Student: The target is a bacterial DinB-like domain-containing protein, or possibly one domain of it. What is its site like?

Tutor: It is mostly helical, with adjoining loops, and mixes aromatic, aliphatic and polar side chains.

Student: The target sequence is: MTTSQLLGVHLQQLITGPNLTGSHLSQHLDDVSVNEAITSLYGLNSIAQLVFHIHYYINAVGDVLEGKPLLAKDSLSFNVPLINTEAAWQLQKEQLYAATHRCAQLAKDFPQEKLKEDFVVEKYGSYEHNLVGLLEHSHYHFGQMVIIKKILRAQVK

The starting design, a 67-residue minibinder, is: MPDEDSLEGRLEAMAAFGIVEVLERNGFSRAEVLRALQDDDDEGLEVLEKAARVLAKNPPRWIPFRR

The predicted pose of the binder on its target:
């Protein structure tokens, strides 16, 4: 398995597993209600904000892997649309899942020999650096979502 | 356990320990965090509430599109 194939497999495993903790995003998010998703605790961004945030960068990295320009701006990474219905919340989850699957396929198909080349410009590091970073970033925020969910569920009981 | 020196081992550790590395650097033990994520008791909940406050003040390591 090439490094680019390995990175793509791990992007897919973020959503569908398996992961070492036995947890993956769809497992935890599929039963989260909109009211849970929009609740903020202890200064953490809400689950819905975090879903938008990781989707934003997954989509941006996928665009660059596909040969499109990098248009992402950090100031927009939490510019979450109004989410006040289960349908709006369901759409946000589906967009994350679809964007992650797309990015995973693009990474698997990415030329192995280009992984060490600059991702857009030198100051951003290599393609490999940004794919590893995207995975780290996504798993970090997934951990935040799990913590929020467990605290919310414990408060109801 | 995954080999921490290989890329595959590091990726698997990331999947298992995304928040845990940040929390360990802020005084939590790995064991107490993993137990709190797995169990539904009052001791675990207190750990998670403290962890949430720490995570709110600590960004992820990767700052998008920066070396």
């Amino acid at each position: 398995m090439t490094t680019s194939q390995l990175l793509g497999v791990h992007l897919q495993q973020l959503i569908t597993g398996p992961n070492l903790t036995g947890s993956h995003l769809s497992q935890h998010l599929d039963d989260v209600s909109v009211n849970e998703a929009i609740t903020s605790l202890y200064g953490l961004n809400s689950i819905a904000q975090l879903v938008f945030h990781i989707h934003y960068y997954i989509n941006a990295v996928g665009d660059v892997l596909e040969g499109k320009p990098l248009l992402a701006k950090d100031s927009l990474s939490f510019n979450v649309p109004l989410i006040n219905t289960e349908a709006a919340w369901q759409l946000q989850k589906e967009q994350l899942y679809a964007a992650t699957h797309r990015c995973a396929q693009l990474a698997k198909d990415f030329p192995q020999e280009k992984l060490k080349e600059d991702f857009v410009v030198e100051k951003y590091g290599s393609y490999e650096h940004n794919l590893v970073g995207l995975l780290e970033h996504s798993h970090y925020h997934f951990g935040q979502m799990v913590i929020i969910k467990k605290i919310l569920r414990a408060q109801v009981k | 356990m995954p080999d921490e020196d290989s890329l595959e081992g590091r990726l698997e550790a990331m999947a298992a320990f995304g928040i845990v590395e940040v929390l360990e650097r802020n005084g939590f033990s790995r064991a107490e965090v993993l137990r709190a994520l797995q169990d539904d008791d009052d001791e675990g909940l207190e750990v998670l509430e403290k962890a949430a406050r720490v995570l709110a003040k600590n960004p992820p390591r990767w700052i998008p599109f920066r070396r």

Tutor: Every structure and change in binding here is computed, not measured.

Student: Step one is M14N+V22N+L55V+N58W. Met14 touches target Leu135 and Glu136, and the other three meet target Tyr140. Would it bind better or worse than the start?

Tutor: Worse, by prediction. Asn14 and Asn22 hydrogen-bond to target Glu136 and Tyr140, but Asn14 loses target Leu135, and Val55 packs on target Gln144 instead of Tyr140. The polar bonds may not repay the lost hydrophobic contact, though no edit is isolated.

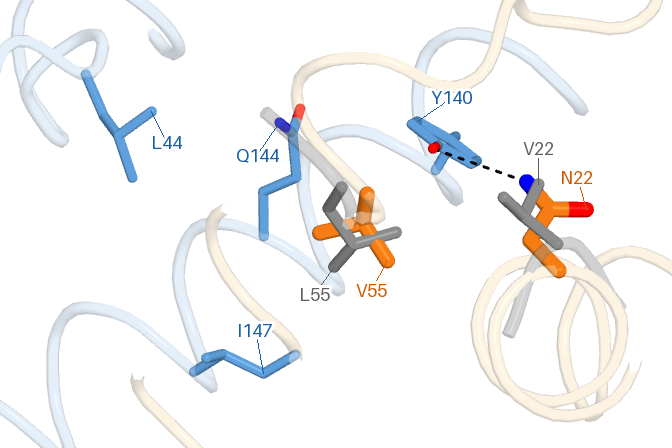
L55V and V22N near target Tyr140 and Gln144, with old side chains gray, new ones orange and target residues blue. Only one of the repeated predictions is pictured each time, with dashes for its possible hydrogen bonds; the description keeps to bonds found in a majority of the models.

Student: In E12R+A15Q, Glu12 grazes target His10 and Leu20, and Ala15 rests on target Asn19. Is it worth synthesizing for tighter binding?

Tutor: Probably not; predicted binding looks unchanged. Arg12 reaches target Leu20, and Gln15 hydrogen-bonds to target His10 and Asn19. These contacts don't explain the flat result.

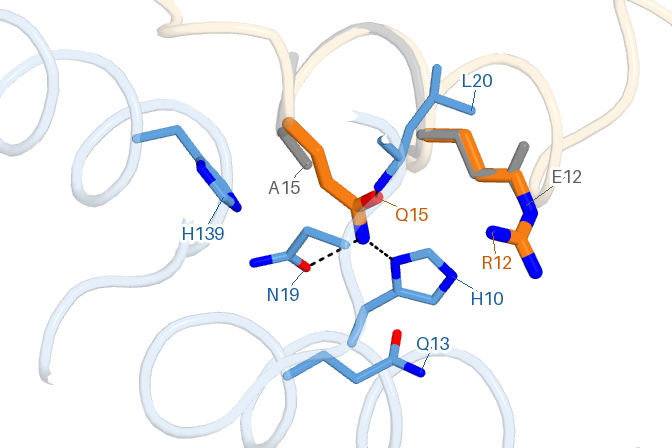
A15Q and E12R near target His10, Asn19 and Leu20.

Student: Does M14I alone, beside target Leu135 and Glu136, reduce affinity?

Tutor: No, predicted affinity increases, making this the current lead. Ile14 keeps both contacts and adds target His139. A branched hydrophobic side chain probably fills this spot more snugly, and it favors the helical face without bringing in a polar group.

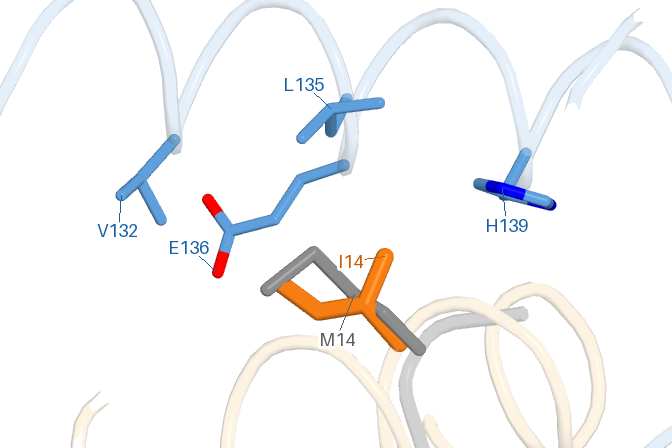
M14I near target Leu135, Glu136 and His139.

Student: L11H replaces a leucine touching target Leu6, Leu7, His10 and Val132. Better or worse than the current lead?

Tutor: Far worse in the model. His11 sits by target Thr21 and Ser23 instead, and binder Leu7 and Glu8 lose their contacts. A polar ring seems ill suited to that largely hydrophobic patch, displacing the helix.

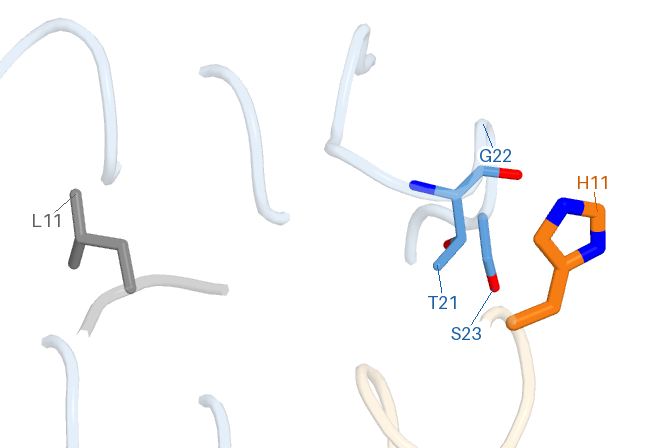
L11H near target Thr21, Gly22 and Ser23, with the old binder laid onto the new pose.

Student: In E8R+F65L, Glu8 touches target Leu6, while Phe65 lies among target Tyr57, Val61, Leu70, Phe119 and Tyr124. Worth making?

Tutor: Probably not; computed binding is about the same. Arg8 keeps its contact, while Leu65 only brushes target Tyr124. The binder's tail may contribute less than its contacts suggest.

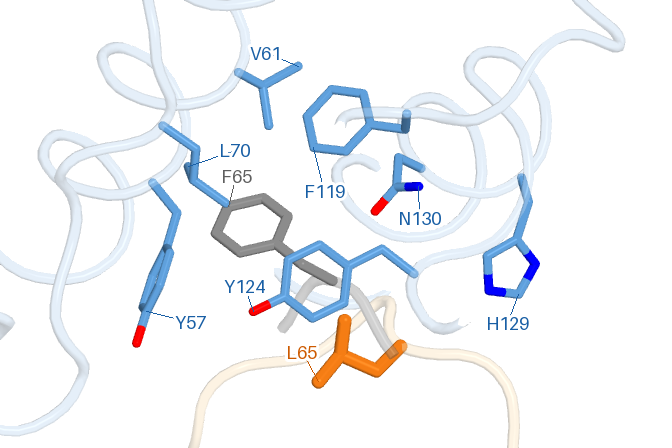
F65L near target Tyr57, Phe119 and Tyr124.

Student: Next is I19L+L45D+E49Q+A52I. On the target, Ile19 touches Tyr140, Gly143 and Gln144; Leu45, Ile151 and Ala154; Glu49, Ile151; and Ala52, Tyr42. Does affinity fall?

Tutor: Yes, it is predicted to fall sharply. Asp45 loses target Ile151, Leu19 loses target Gln144, Gln49 bonds to target Tyr42, and Ile52 presses against target Leu44, Ile147 and Ile148, among others. A charge on a hydrophobic patch, or crowding at binder position 52, could be responsible.

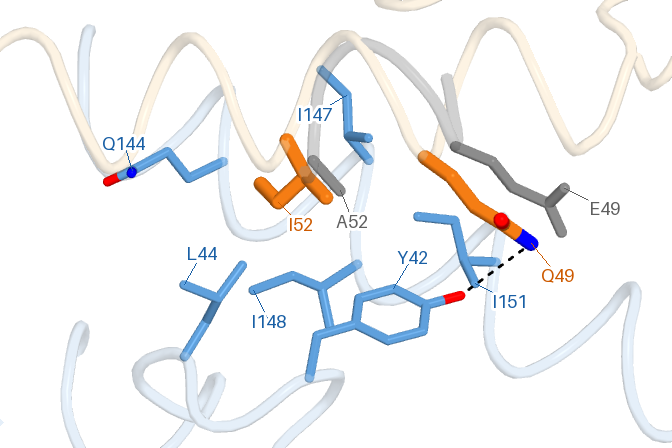
A52I and E49Q near target Tyr42, Ile148 and Ile151.

Student: How does L23Q+A36R+A52V+R67E compare? Leu23 and Ala36 skim target Ile147 and Lys150, Ala52 touches target Tyr42, and Arg67 bonds through its backbone to target Lys123 and His129.

Tutor: Predicted binding is far worse, and the binder cannot be placed reliably, so contacts offer no explanation. Like the previous step, it enlarges Ala52, which is only suggestive.

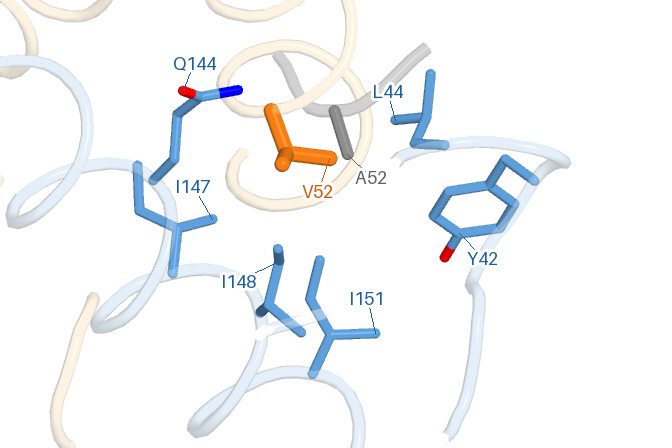
A52V near target Tyr42, Leu44 and Ile148.

Student: L7V shortens a leucine touching target Thr3 and Leu6. Worth synthesizing?

Tutor: No, it is expected to bind worse. Val7 retains only target Thr3, and binder Ile14 loses target Leu135. Leucine's reach and stronger helix preference may help seat this helix.

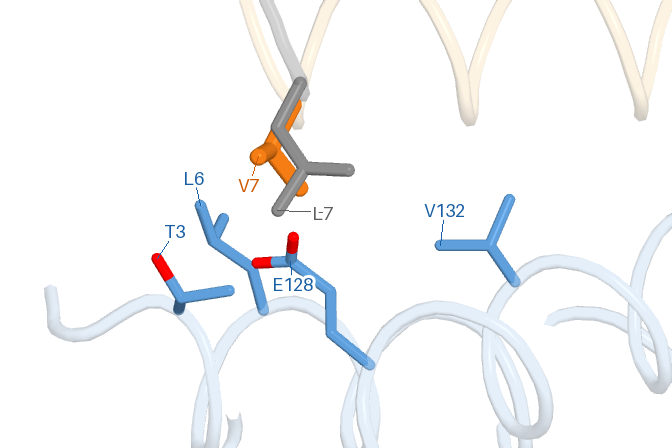
L7V near target Thr3 and Leu6.

Student: In A15Q+A16K, Ala15 now only grazes target Asn19, Thr21 and His139, and Ala16 touches target Leu20. Is affinity reduced?

Tutor: No, modelled affinity rises, and this becomes the current lead. Gln15 hydrogen-bonds to target His10, Gln13 and the Pro18 backbone, while Lys16 makes little contact. An amide, both donor and acceptor, plausibly suits this polar pocket. But A15Q with E12R brings no gain, so its partner edit or Ile14 may matter.

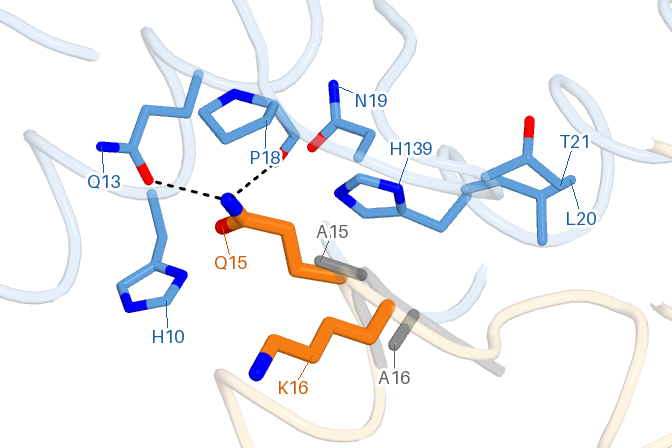
A15Q and A16K near target His10, Gln13, Pro18 and Leu20.

Student: Consider E8M+K16T+F65L+R67T. Glu8 touches target Leu6, Phe65 sits in its aromatic cluster, Lys16 skims target Leu20 and Thr21, and Arg67 skims target Lys123 and Tyr124. Better or worse?

Tutor: Worse, as computed. Met8 and Thr16 change little locally, Leu65 loses target Val61 and Phe119, and Thr67 bonds to target Lys123's backbone. Binder Gln15 also loses its backbone bonds to the target loop, which may matter more, since F65L is tolerated earlier.

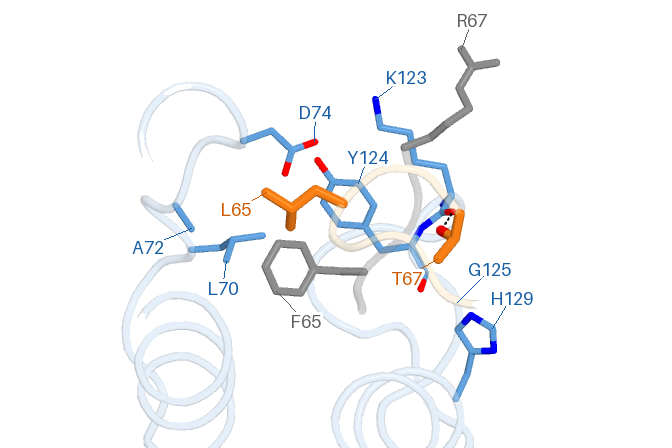
F65L and R67T near target Leu70, Lys123 and Tyr124.

Student: In I19V+V22A+D39T+I63P, Ile19 touches target Tyr140, Gly143 and Gln144, Val22 touches target Tyr140, Asp39's backbone bonds to target Lys150, and Ile63 has no consistent partner. Worth making?

Tutor: Yes, likely: predicted binding improves, and all four edits enter the current lead. Val19 meets target Leu20 and Gly143, Ala22 and Thr39 keep the old contacts, and Pro63 reaches target Tyr57. Binder Leu55 and Asn58 gain backbone bonds to target Tyr140. Smaller side chains may let the helices settle closer, and proline may stiffen the tail, but the credit cannot be divided.

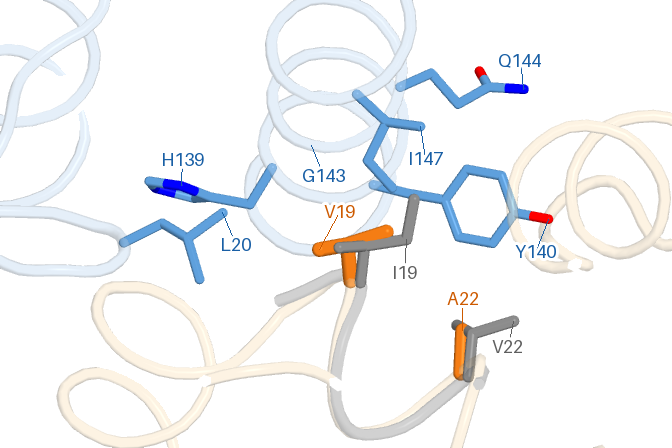
I19V and V22A near target Leu20, Tyr140 and Gly143.

Student: Does R53L+W62S lower affinity? Arg53 touches target Tyr42, while Trp62 contacts target Tyr57, Val61, Asn130, Gly133, Leu134 and His137.

Tutor: No, predicted affinity holds steady. Leu53 adds target Leu44, and Ser62 keeps only target Tyr57. Binder Pro63 picks up target Val61 and His137, perhaps compensating for the missing ring.

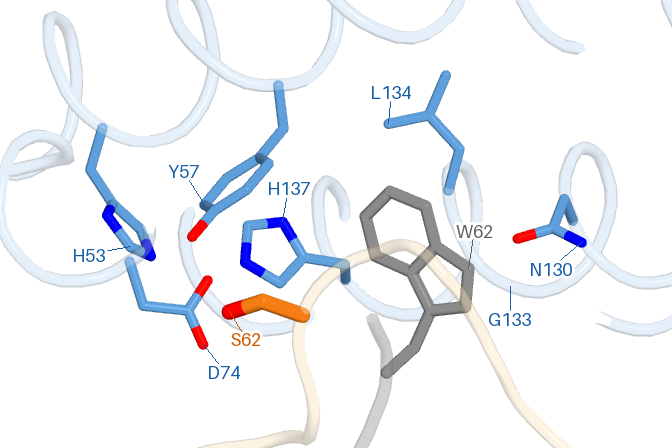
W62S near target Tyr57, Leu134 and His137.

Student: Q15F+P60L changes the glutamine bonded to target His10, Gln13 and Pro18, and a proline against target His137, Tyr140 and His141. Which way does it go?

Tutor: Far worse, by prediction. Phe15 touches target His10 and His139 but cannot make the amide's hydrogen bonds, and Leu60 loses target His141. Either could be costly.

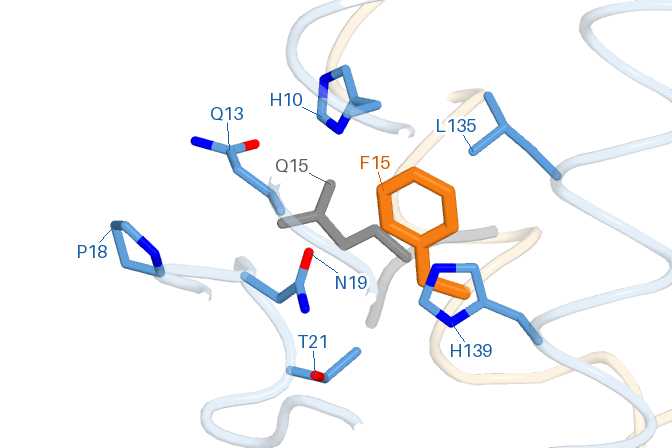
Q15F near target His10, Gln13, Pro18 and His139.

Student: Q15Y+L23M changes that same glutamine, plus a leucine grazing target Ile147. Worth synthesizing?

Tutor: No, it is expected to bind much worse. Tyr15 bonds to target His10 but not Gln13 or Pro18, and Met23 has no lasting contact. With either ring at position 15, binder Val19 and Leu37 lose target Leu20, suggesting that bulk disturbs the fit against that loop.

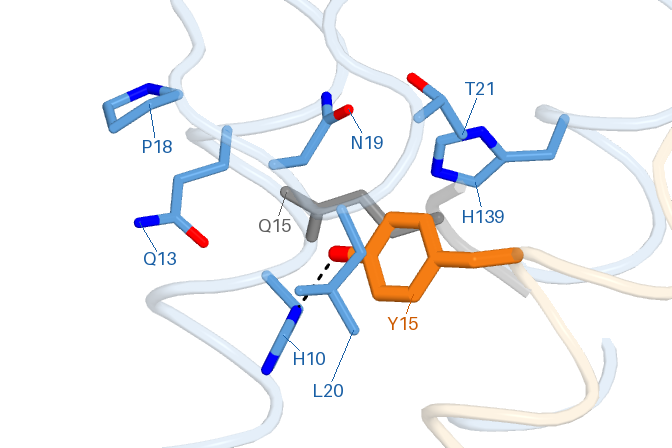
Q15Y near target His10, Gln13, Pro18 and Leu20.

Student: Does L11I, against target Leu6, Leu7 and His10, reduce affinity?

Tutor: Yes, computed affinity decreases. Ile11 keeps those contacts and adds target Leu135, but binder Gln15 loses target Gln13 and Pro18. Taken with L11H, this suggests leucine's shape matters as well as its hydrophobicity.

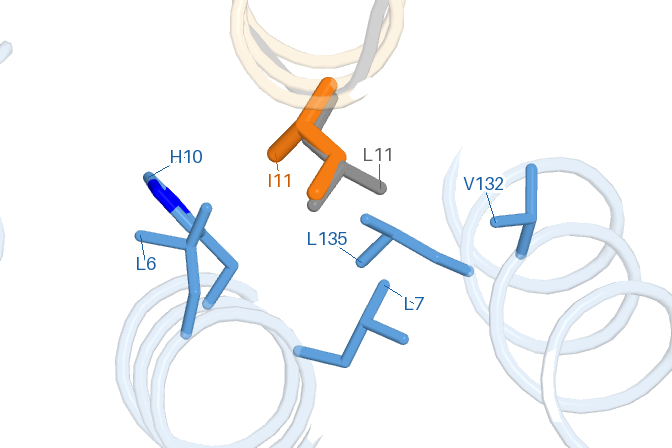
L11I near target Leu6, Leu7, His10 and Leu135.

Student: In R53L+L55F, Arg53 touches target Tyr42, and Leu55 packs on target Tyr140 and Gln144, with a backbone bond to the former. Better or worse?

Tutor: Worse in the model. Leu53 keeps its contact; Phe55 adds target Ile147 but loses the bond. Since R53L is tolerated alongside W62S, the ring is the likelier cause.

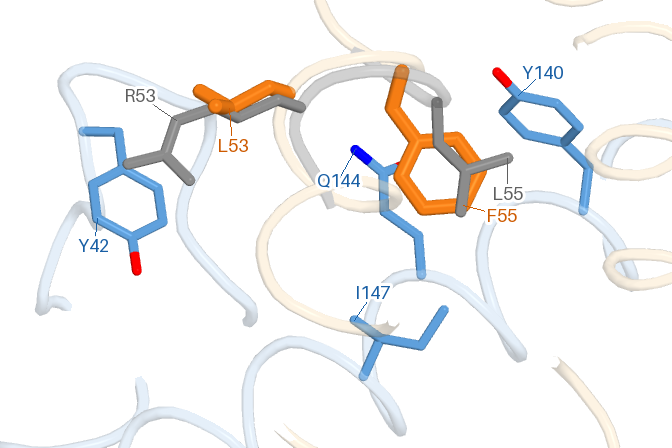
L55F and R53L near target Tyr42, Tyr140 and Ile147.

Student: Is E8Q, beside target Leu6, worth making?

Tutor: Probably not; predicted binding looks unchanged. Gln8 makes the same contact, as arginine and methionine do, so charge seems unimportant here.

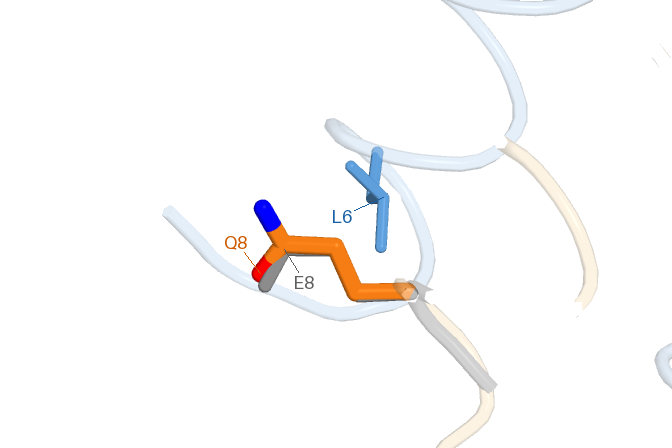
E8Q beside target Leu6.

Student: Next is L23I+A36G+E49K+L55A. Leu23 and Ala36 skim target Ile147 and Lys150, Glu49 bonds to target Tyr42 and touches Ile151, and Leu55 rests on target Tyr140 and Gln144. Does affinity drop?

Tutor: Yes, the predicted drop is large. Ile23 and Gly36 remain peripheral, Lys49 loses the hydrogen bond, and Ala55 keeps its backbone bond but loses its packing. Those losses may add up, and glycine could loosen its helix.

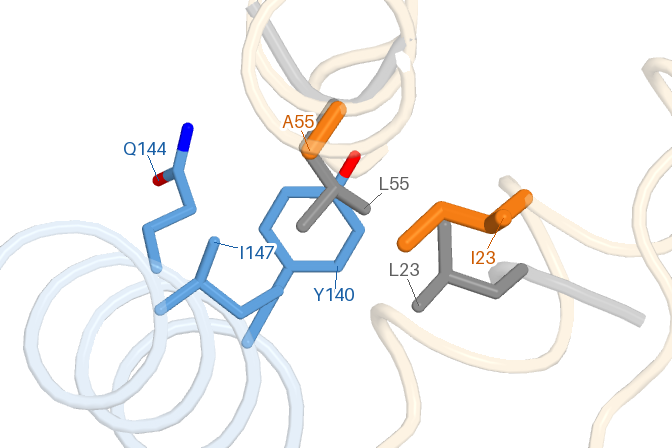
L55A and L23I near target Tyr140, Gln144 and Ile147.

Student: In E49Q+L55F+A56M+R66N, Glu49 and Leu55 start from those same contacts, Ala56 grazes target Leu44 and Gln144, and Arg66 touches target Asp74. Better or worse?

Tutor: Worse, as predicted by the model. Gln49 preserves its contacts, Met56 packs on target Leu44, and Asn66 all but loses target Asp74. Phe55 again forfeits the backbone bond, a plausible shared cause.

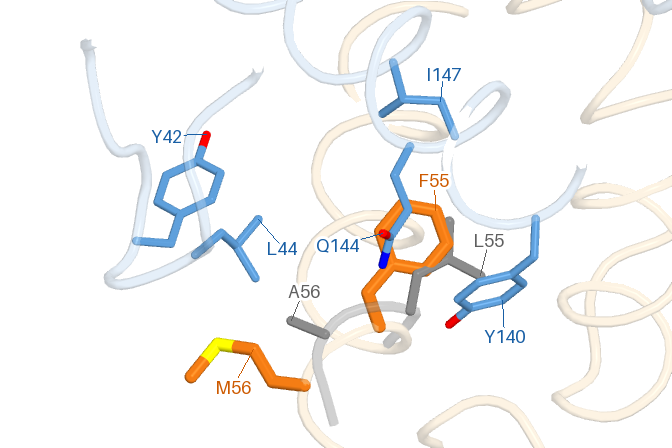
L55F and A56M near target Leu44, Tyr140 and Ile147.

Student: Which design comes out best overall?

Tutor: The one carrying M14I+A15Q+A16K+I19V+V22A+D39T+I63P. It is predicted to bind far better than the start, with a confidently modelled interface. Its sequence is: MPDEDSLEGRLEAIQKFGVVEALERNGFSRAEVLRALQTDDDEGLEVLEKAARVLAKNPPRWPPFRR

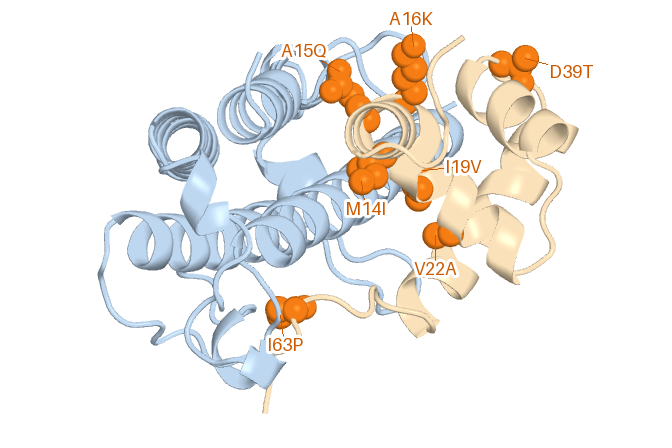
The final complex, with the target pale blue, the binder pale orange and side chains that differ from the start as orange spheres.

Student: So what does this target want from a binder?

Tutor: On the binder's first helix, the predictions favor leucines at 7 and 11 against the target's N-terminal helix, isoleucine at 14 against target Leu135 and His139, and glutamine at 15 bonding to target His10, Gln13 and Pro18. Small side chains at 19 and 22 appear to suit target Gly143 and Tyr140.

Elsewhere, the favored design holds target Lys150 with binder Asp40 and nearby backbone groups, covers target Ile151 with binder Leu45 and Leu48, and bonds binder Glu49 to target Tyr42. Binder Leu55 provides both packing and a backbone bond at target Tyr140. Binder position 8 looks permissive, and the tail's rings at 62 and 65 each seem replaceable in some contexts.

The predictions argue against shortening binder Leu7 or replacing Leu11. More tentatively, because these edits come in groups, they disfavor rings at 15, a charge at 45, bulk at 52, and either a smaller side chain or a ring at 55. Extra contacts alone do not ensure better predicted binding.